# Tuning a minibinder against adenylate kinase

The target was adenylate kinase from Candidatus Uhrbacteria.

Target sequence: MPKLIIGLVGQAGCGKGTAANFLKENYQAGYIRFSAILGDILESLAVTKTRENFIKISGAVRQEFGEDVLSYAVERVALNTPEDIVIVDGIRRPEDIVALEPLPQFKLVAIQVSPELRFERMKKRGEKAEESQMSWEQFQKEGQAPTEVTIPSVMSRAWKTIENEGTKEAFESTVREMMTELGF

Starting binder sequence: SEEELYEMMLRLRQSVDFADYLPEEVLEELKNDIKEFIKKIKKFKDSENYGKFLYQYYEIKMEFEEEVQ

Here is the predicted structure of the unmutated complex.
């Protein structure tokens, strides 16, 4: 049974992968994803892991057993993990943490990148599609749309929000400080 | 059509969530579909939803790149 369960949440490009890798390498953390749970179900059924089959099984289990069903599956996997520290990745909706939030060892960590830096990262990745460039005003508008607020709403429930605005090394130092605060 | 573009967007968003569990051949297919998505979005530059589709393209692309690292 782990002493600490860290849930990671953040918008695309925030650095969840960097944080997860740092924790795996320096704290021997276990790693759990919601997508891995779905893959295990498909494997147990001897159903091929295709895009369509992942979509089908995700929809079916949520439709039949509730929008929060996968949170209970992740809780069970996390509590049976042999590592002292386990990372839960793939958190996107409040339903994803329903089973985890009551656990005293669960800590939801939000990773924040300023909207300006996210916009700049988005622009760099769209260089080959320059005719498709988005204005700053449109970026702000679309990021506030009702369909785009689930991750920010989960982030607002975090135990701690950490910033990823500088170098990789600076961000890793921030993660280390957080772990010291948690007693590791 | 715009309806077809929206359906394509939804499938891509869902597919990226599973990217680290897909075979390499299927990952290459997904990567190509993301490239096709931006090409199709360009056909709807006058749509009131153009900004929404473009935002989703960048979100999908950024997440895909994170998932297959």
């Amino acid at each position: 049974m782990p002493k600490l369960i860290i849930g990671l949440v953040g918008q695309a490009g925030c650095g969840k992968g960097t944080a997860a890798n740092f924790l795996k390498e320096n704290y021997q953390a276990g790693y759990i994803r919601f997508s891995a749970i779905l893959g295990d179900i498909l494997e147990s059924l001897a159903v091929t892991k295709t895009r369509e089959n992942f979509i089908k099984i995700s929809g079916a289990v949520r439709q039949e057993f509730g929008e929060d069903v996968l949170s209970y599956a992740v809780e069970r996997v996390a509590l049976n993990t042999p590592e002292d520290i386990v990372i839960v990745d793939g958190i996107r909706r409040p339903e994803d943490i329903v089973a985890l939030e009551p656990l005293p060892q669960f800590k939801l960590v939000a990773i924040q990148v300023s909207p300006e830096l996210r916009f700049e990262r988005m622009k760099k990745r769209g260089e080959k599609a320059e005719e498709s460039q988005m204005s700053w005003e449109q970026f702000q508008k679309e990021g506030q749309a009702p369909t785009e607020v689930t991750i920010p709403s989960v982030m607002s429930r975090a135990w701690k929000t950490i910033e990823n605005e500088g170098t990789k090394e600076a961000f890793e130092s921030t993660v280390r400080e957080m772990m010291t605060e948690l007693g590791f | 059509s715009e309806e077809e573009l929206y359906e394509m967007m939804l499938r891509l968003r869902q597919s990226v969530d599973f990217a680290d569990y897909l075979p390499e051949e299927v990952l290459e297919e997904l990567k190509n579909d993301i490239k096709e998505f931006i090409k199709k979005i360009k056909k709807f530059k006058d749509s009131e939803n153009y900004g929404k589709f473009l935002y989703q393209y960048y979100e999908i692309k950024m997440e895909f790149e994170e998932e297959v690292q």

All structures and changes in binding described here were computed, not measured.

## The first loop and the flanking helices

In our computational screen, Y21D/V26T/L30N/E66N was predicted to weaken binding. Binder Tyr21 had rested on target Ser35, Ala36 and Phe54, binder Val26 and, marginally, Leu30 had met target Arg51, and binder Glu66 had hydrogen-bonded to the target's Gly13 backbone. The variant could not be placed reliably, so its contacts were unknown and the starting design remained the baseline.

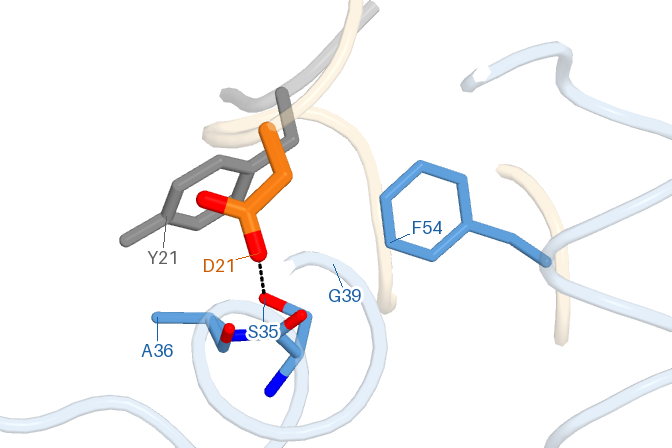
Y21D near target Ser35, Ala36 and Phe54, with the old side chain gray, the new one orange and target residues blue. Throughout, dashed lines are the polar contacts of just the one model drawn; the text counts only contacts that most of the models share.

The R13K/E66D variant, modelled with the target, was seemingly no different as a binder. Binder Asp66 kept the bond to target Gly13 and added a salt bridge to target Arg125, while binder Lys13 largely lost arginine's bridge to target Glu148. Gain and loss may have cancelled, and neither mutation was kept.

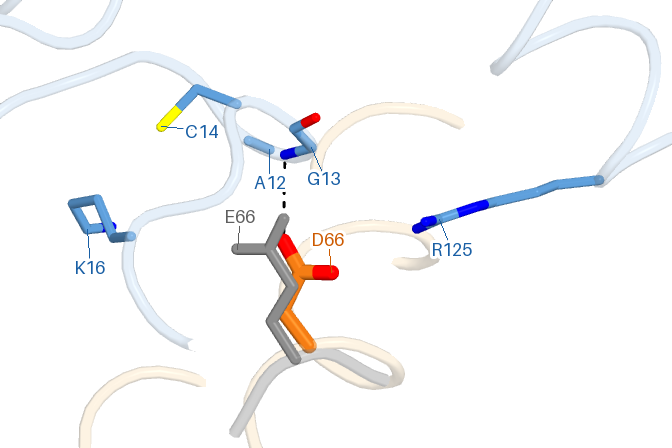
E66D beside target Gly13, Lys16 and Arg125.

With E29Y/L30V/E65R, the binder was predicted to hold the target less firmly and was discarded. Binder Glu29 and Glu65 had formed salt bridges with target Arg51 and Arg125, respectively, and binder Leu30 had grazed target Arg51. No trustworthy complex emerged, but removing two acids and facing one arginine with another plausibly hurt.

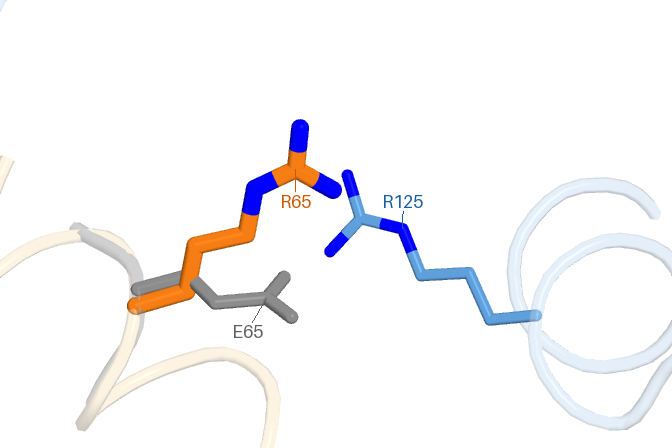
E65R beside target Arg125.

Y21E/Y58L was predicted to strengthen binding greatly and became the baseline. In the binder's first loop, Glu21 kept tyrosine's contacts with target Ser35, Ala36 and Phe54, and neighbouring Asp20 gained a hydrogen bond to target Ser35. On binder helix 3, Leu58 still lay against target Met122 but traded target Gly126 for Arg125. Binder Tyr55 now reached target Met122 too, suggesting that the smaller leucine allowed closer seating, although either mutation could have driven the gain.

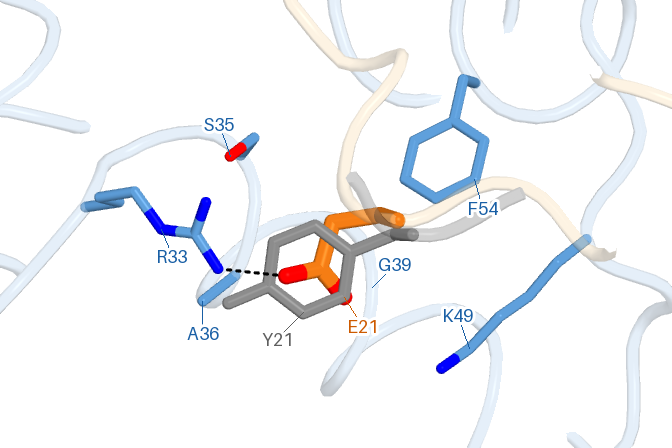
Y21E among target Arg33, Ser35, Ala36 and Phe54.

The modelled F18Y/E21K/L58I variant was seemingly a much weaker binder and was dropped. Binder Tyr18 kept phenylalanine's contacts with target Phe54 and Ile55 and hydrogen-bonded to target Ser58. Binder Lys21 kept glutamate's neighbours, while Ile58 exchanged target Arg125 for Glu131. Burying a hydroxyl, reversing a charge on a basic surface or changing the branching at 58 could each have been costly.

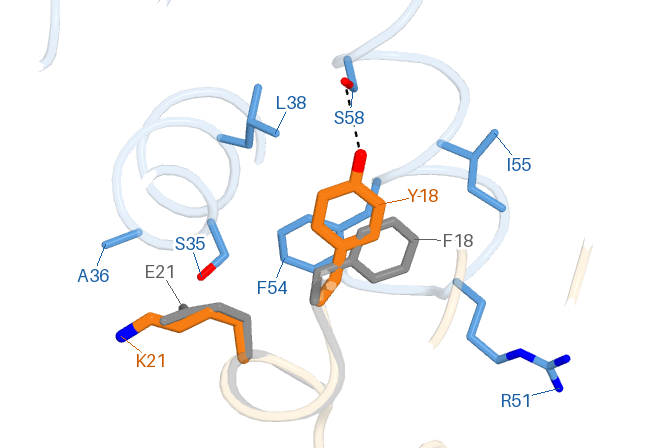
F18Y and E21K with target Ser35, Leu38, Phe54, Ile55 and Ser58.

With L30P/L58Q/E66D, the binder was expected to grip far less firmly, and no dependable structure was obtained. Binder Leu30 had contacted target Arg51, and binder Leu58 target Met122 and Arg125. Proline probably disrupted helix 2, and glutamine put a polar group in a greasy site. Asp66, facing target Gly13, had been tolerated earlier and was less suspect. The baseline stood.

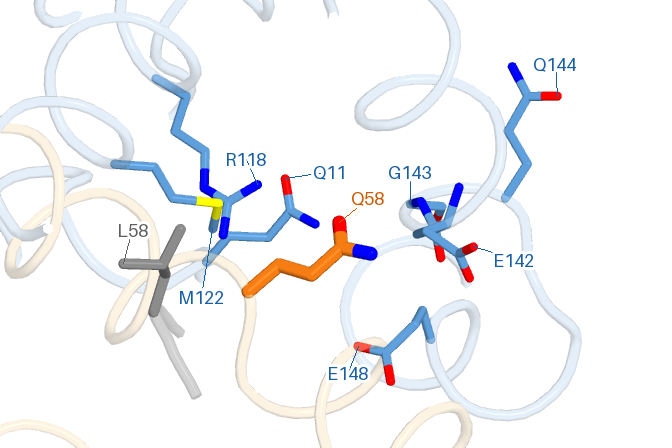
L58Q, laid onto the earlier design's pose, near target Arg118, Met122 and Glu142.

## Around target Ile55 and Glu142

Our screen predicted that R11F/K52I would strengthen binding, and both mutations were carried forward. On binder helix 1, Arg11 had only brushed target Ile55, whereas Phe11 lay across target Arg51, Glu52 and Ile55. Binder Ile52 still touched target Glu142 but lost lysine's backbone hydrogen bond to it. The ring's added nonpolar contact was the likelier source of the gain.

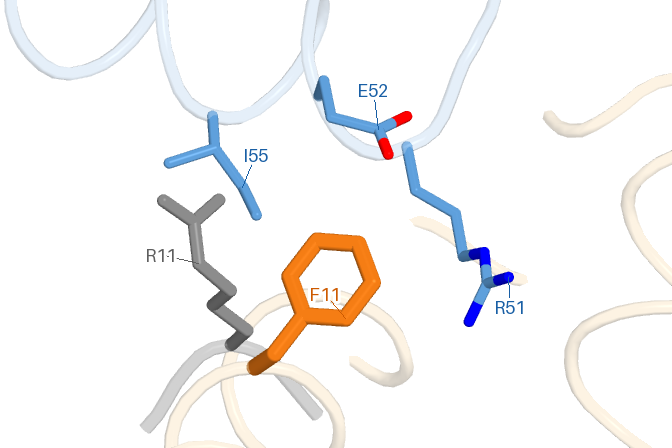
R11F against target Arg51, Glu52 and Ile55.

In its modelled complex, F18M/E29K/L30F/L54R was seemingly a weaker binder and was set aside. Of the target residues under binder Phe18 (Leu38, Phe54 and Ile55), Met18 reached only Phe54. Binder Lys29 replaced a salt bridge with a like charge beside target Arg51, which binder Phe30 touched as leucine had. Binder Arg54 gained a hydrogen bond to the target's Ser132 backbone, apparently too little to offset poorer packing and repulsion.

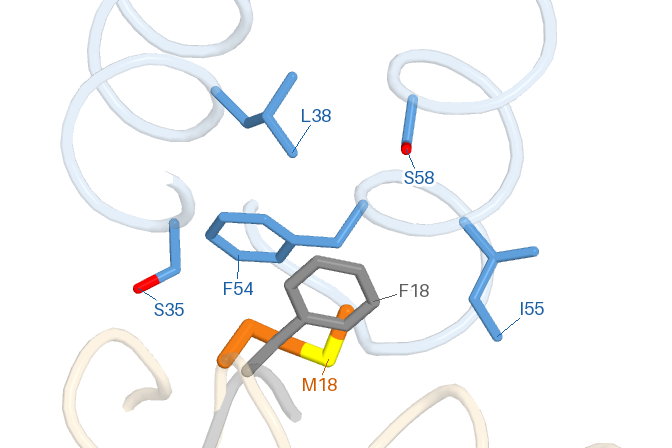
F18M near target Leu38, Phe54 and Ile55.

With R13K/D17E/G51S, the binder was predicted to hold on more firmly, making this the baseline. Binder Lys13 preserved the bridge to target Glu148 this time, while Glu17 stayed against target Arg92 without aspartate's salt bridge. Binder Gly51 had scarcely reached target Gln138 and Glu142, but Ser51 met both and hydrogen-bonded to Glu142, the most evident explanation for the improvement.

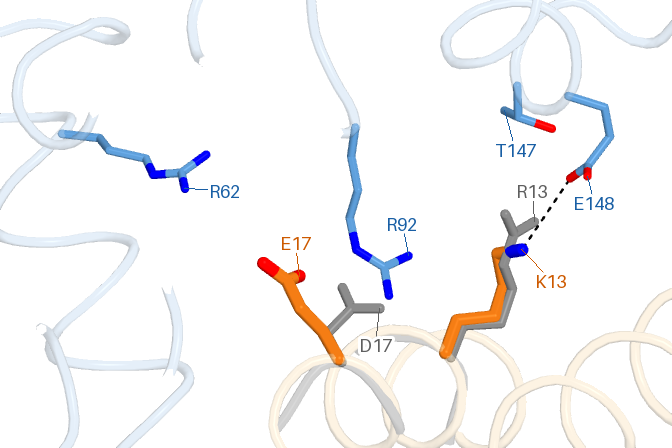
D17E and R13K with target Arg92 and Glu148.

## The third helix and its neighbours

In our screen, Y50D/L58F was predicted to weaken binding greatly and was not retained. Binder Tyr50 had skimmed target Glu130, and Asp50 made no lasting contact. Binder Phe58 met target Met122 and Gly126 in place of Met122 and Arg125, just as the original tyrosine had. This suggested that a ring fitted less well than leucine, although Asp50 may have contributed.

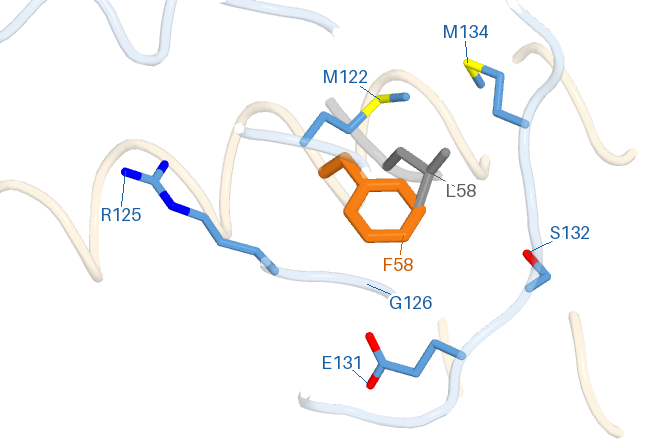
L58F near target Met122, Arg125 and Gly126.

The F11E/Y55Q variant was seemingly a far weaker binder in modelling, with no credible placement on the target, and was abandoned. It removed binder Phe11 from target Ile55 and its neighbours, and binder Tyr55 from a broad site including target Met122, Met134, Phe139 and Glu142. Smaller polar side chains presumably could not replace both rings.

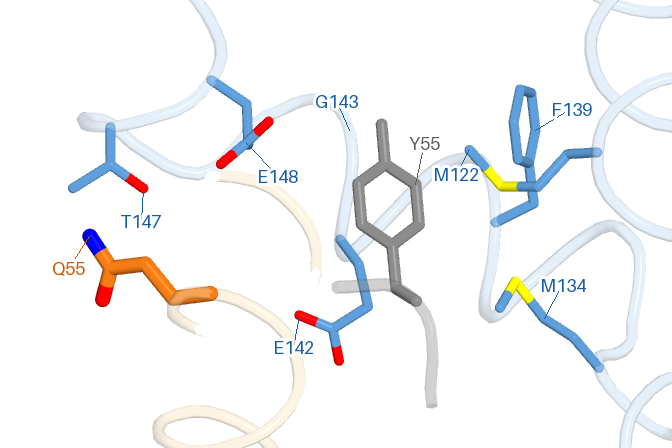
Y55Q, laid onto the earlier design's pose, among target Met122, Met134, Phe139 and Glu142.

With V26E/L30Q/M62A, the binder was expected to hold the target more firmly, and all three mutations were adopted. Binder Val26 had hardly touched the target, but Glu26 met target Thr50 and engaged target Arg51 through a salt bridge and a bond to its backbone. Binder Gln30 stayed against that arginine. Binder Ala62 kept only target Met122 from methionine's broad footprint, while binder Glu67 gained a bridge to target Arg92. Better charge pairing probably helped.

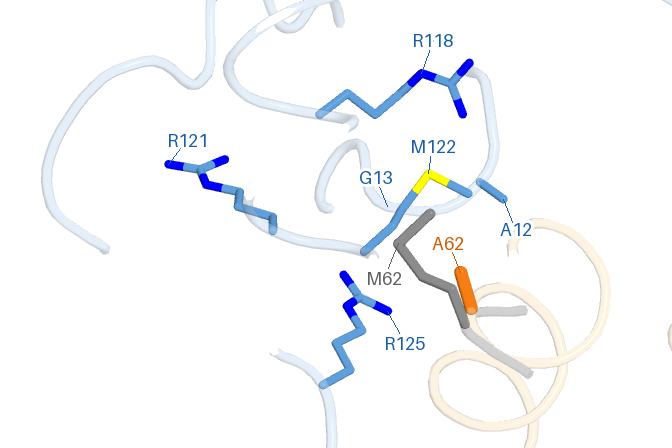
M62A near target Ala12, Gly13, Met122 and Arg125.

## Facing the target's arginines

E17D/I52K/K61E was predicted to leave binding about the same, so the baseline stayed. Binder Asp17 bridged to target Arg92, as Glu17 by now did, and binder Lys52 restored the backbone bond to target Glu142. Binder Glu61 bridged to target Arg125, which lysine had merely approached. Losses elsewhere, including binder Glu21's bridge to target Arg33, may have offset these gains.

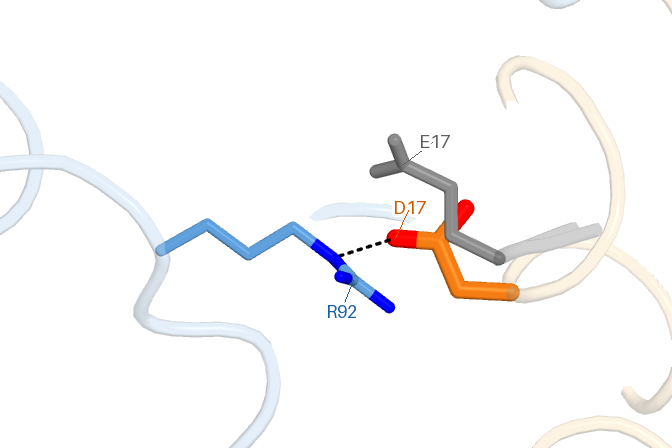
E17D beside target Arg92.

The modelled K45P/I52M/E66D/E67A variant was seemingly a stronger binder and became the baseline. Binder Asp66 again added a bridge to target Arg125 while holding the target's Gly13 backbone, and Met52 recovered the backbone bond to target Glu142. Binder Pro45, in a loop, gave up a faint contact with target Gln133. Binder Ala67 lost the bridge to target Arg92, but binder Glu17 gained one to target Arg93. No single mutation could be credited.

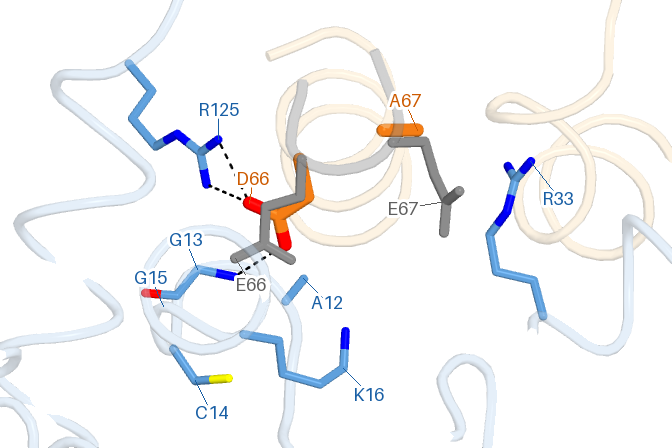
E66D and E67A near target Gly13, Arg33 and Arg125.

With S15E/L54I, the binder was predicted to hold the target less firmly. Binder Glu15 gained a salt bridge to target Arg51 but lost serine's contact with target Ile55. Binder Ile54 kept leucine's partners, target Ser132 and Met134, while binder Leu58 lost target Glu130 and Met134. Another acid at an already well-paired arginine perhaps could not repay the lost packing, and the variant was dropped.

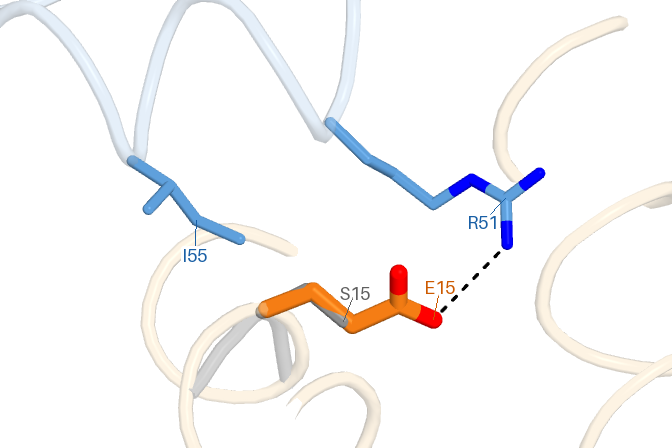
S15E beside target Arg51 and Ile55.

## The interface as a whole

The best design was the baseline formed by adding K45P/I52M/E66D/E67A. It had a confidently modelled interface and was predicted to bind far more strongly than the start.

Final binder sequence: SEEELYEMMLFLKQSVEFADELPEEELEEQKNDIKEFIKKIKKFPDSENYSMFLYQYLEIKAEFEDAVQ

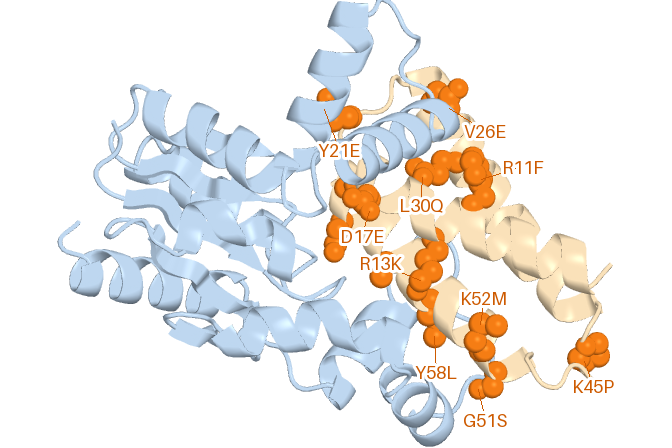
The final complex, with the target pale blue, the binder pale orange and side chains that differ from the start as orange spheres.

Although mutations were only tried in groups, the predictions favored two nonpolar anchors. Binder Phe11 and Phe18 covered the target helix bearing Phe54 and Ile55, while binder Leu54, Tyr55 and Leu58 covered the patch around target Met134 and Phe139. Alanine sufficed at binder position 62.

Around these anchors, the predictions favored binder acids facing target arginines: 20 and 21 at Arg33; 26, 29 and 33 at Arg51; 17 and 63 at Arg92; 59 at Arg118; and 65 and 66 at Arg125. Binder Lys13 and Gln56 suited target Glu148, and binder Ser51 suited target Glu142.

They disfavored variants that put positive charges at binder positions 21, 29 or 65, proline within helix 2, polar replacements at the anchors, or a ring or isoleucine at 58. An extra salt bridge did not guarantee better predicted binding, especially when packing was lost alongside it.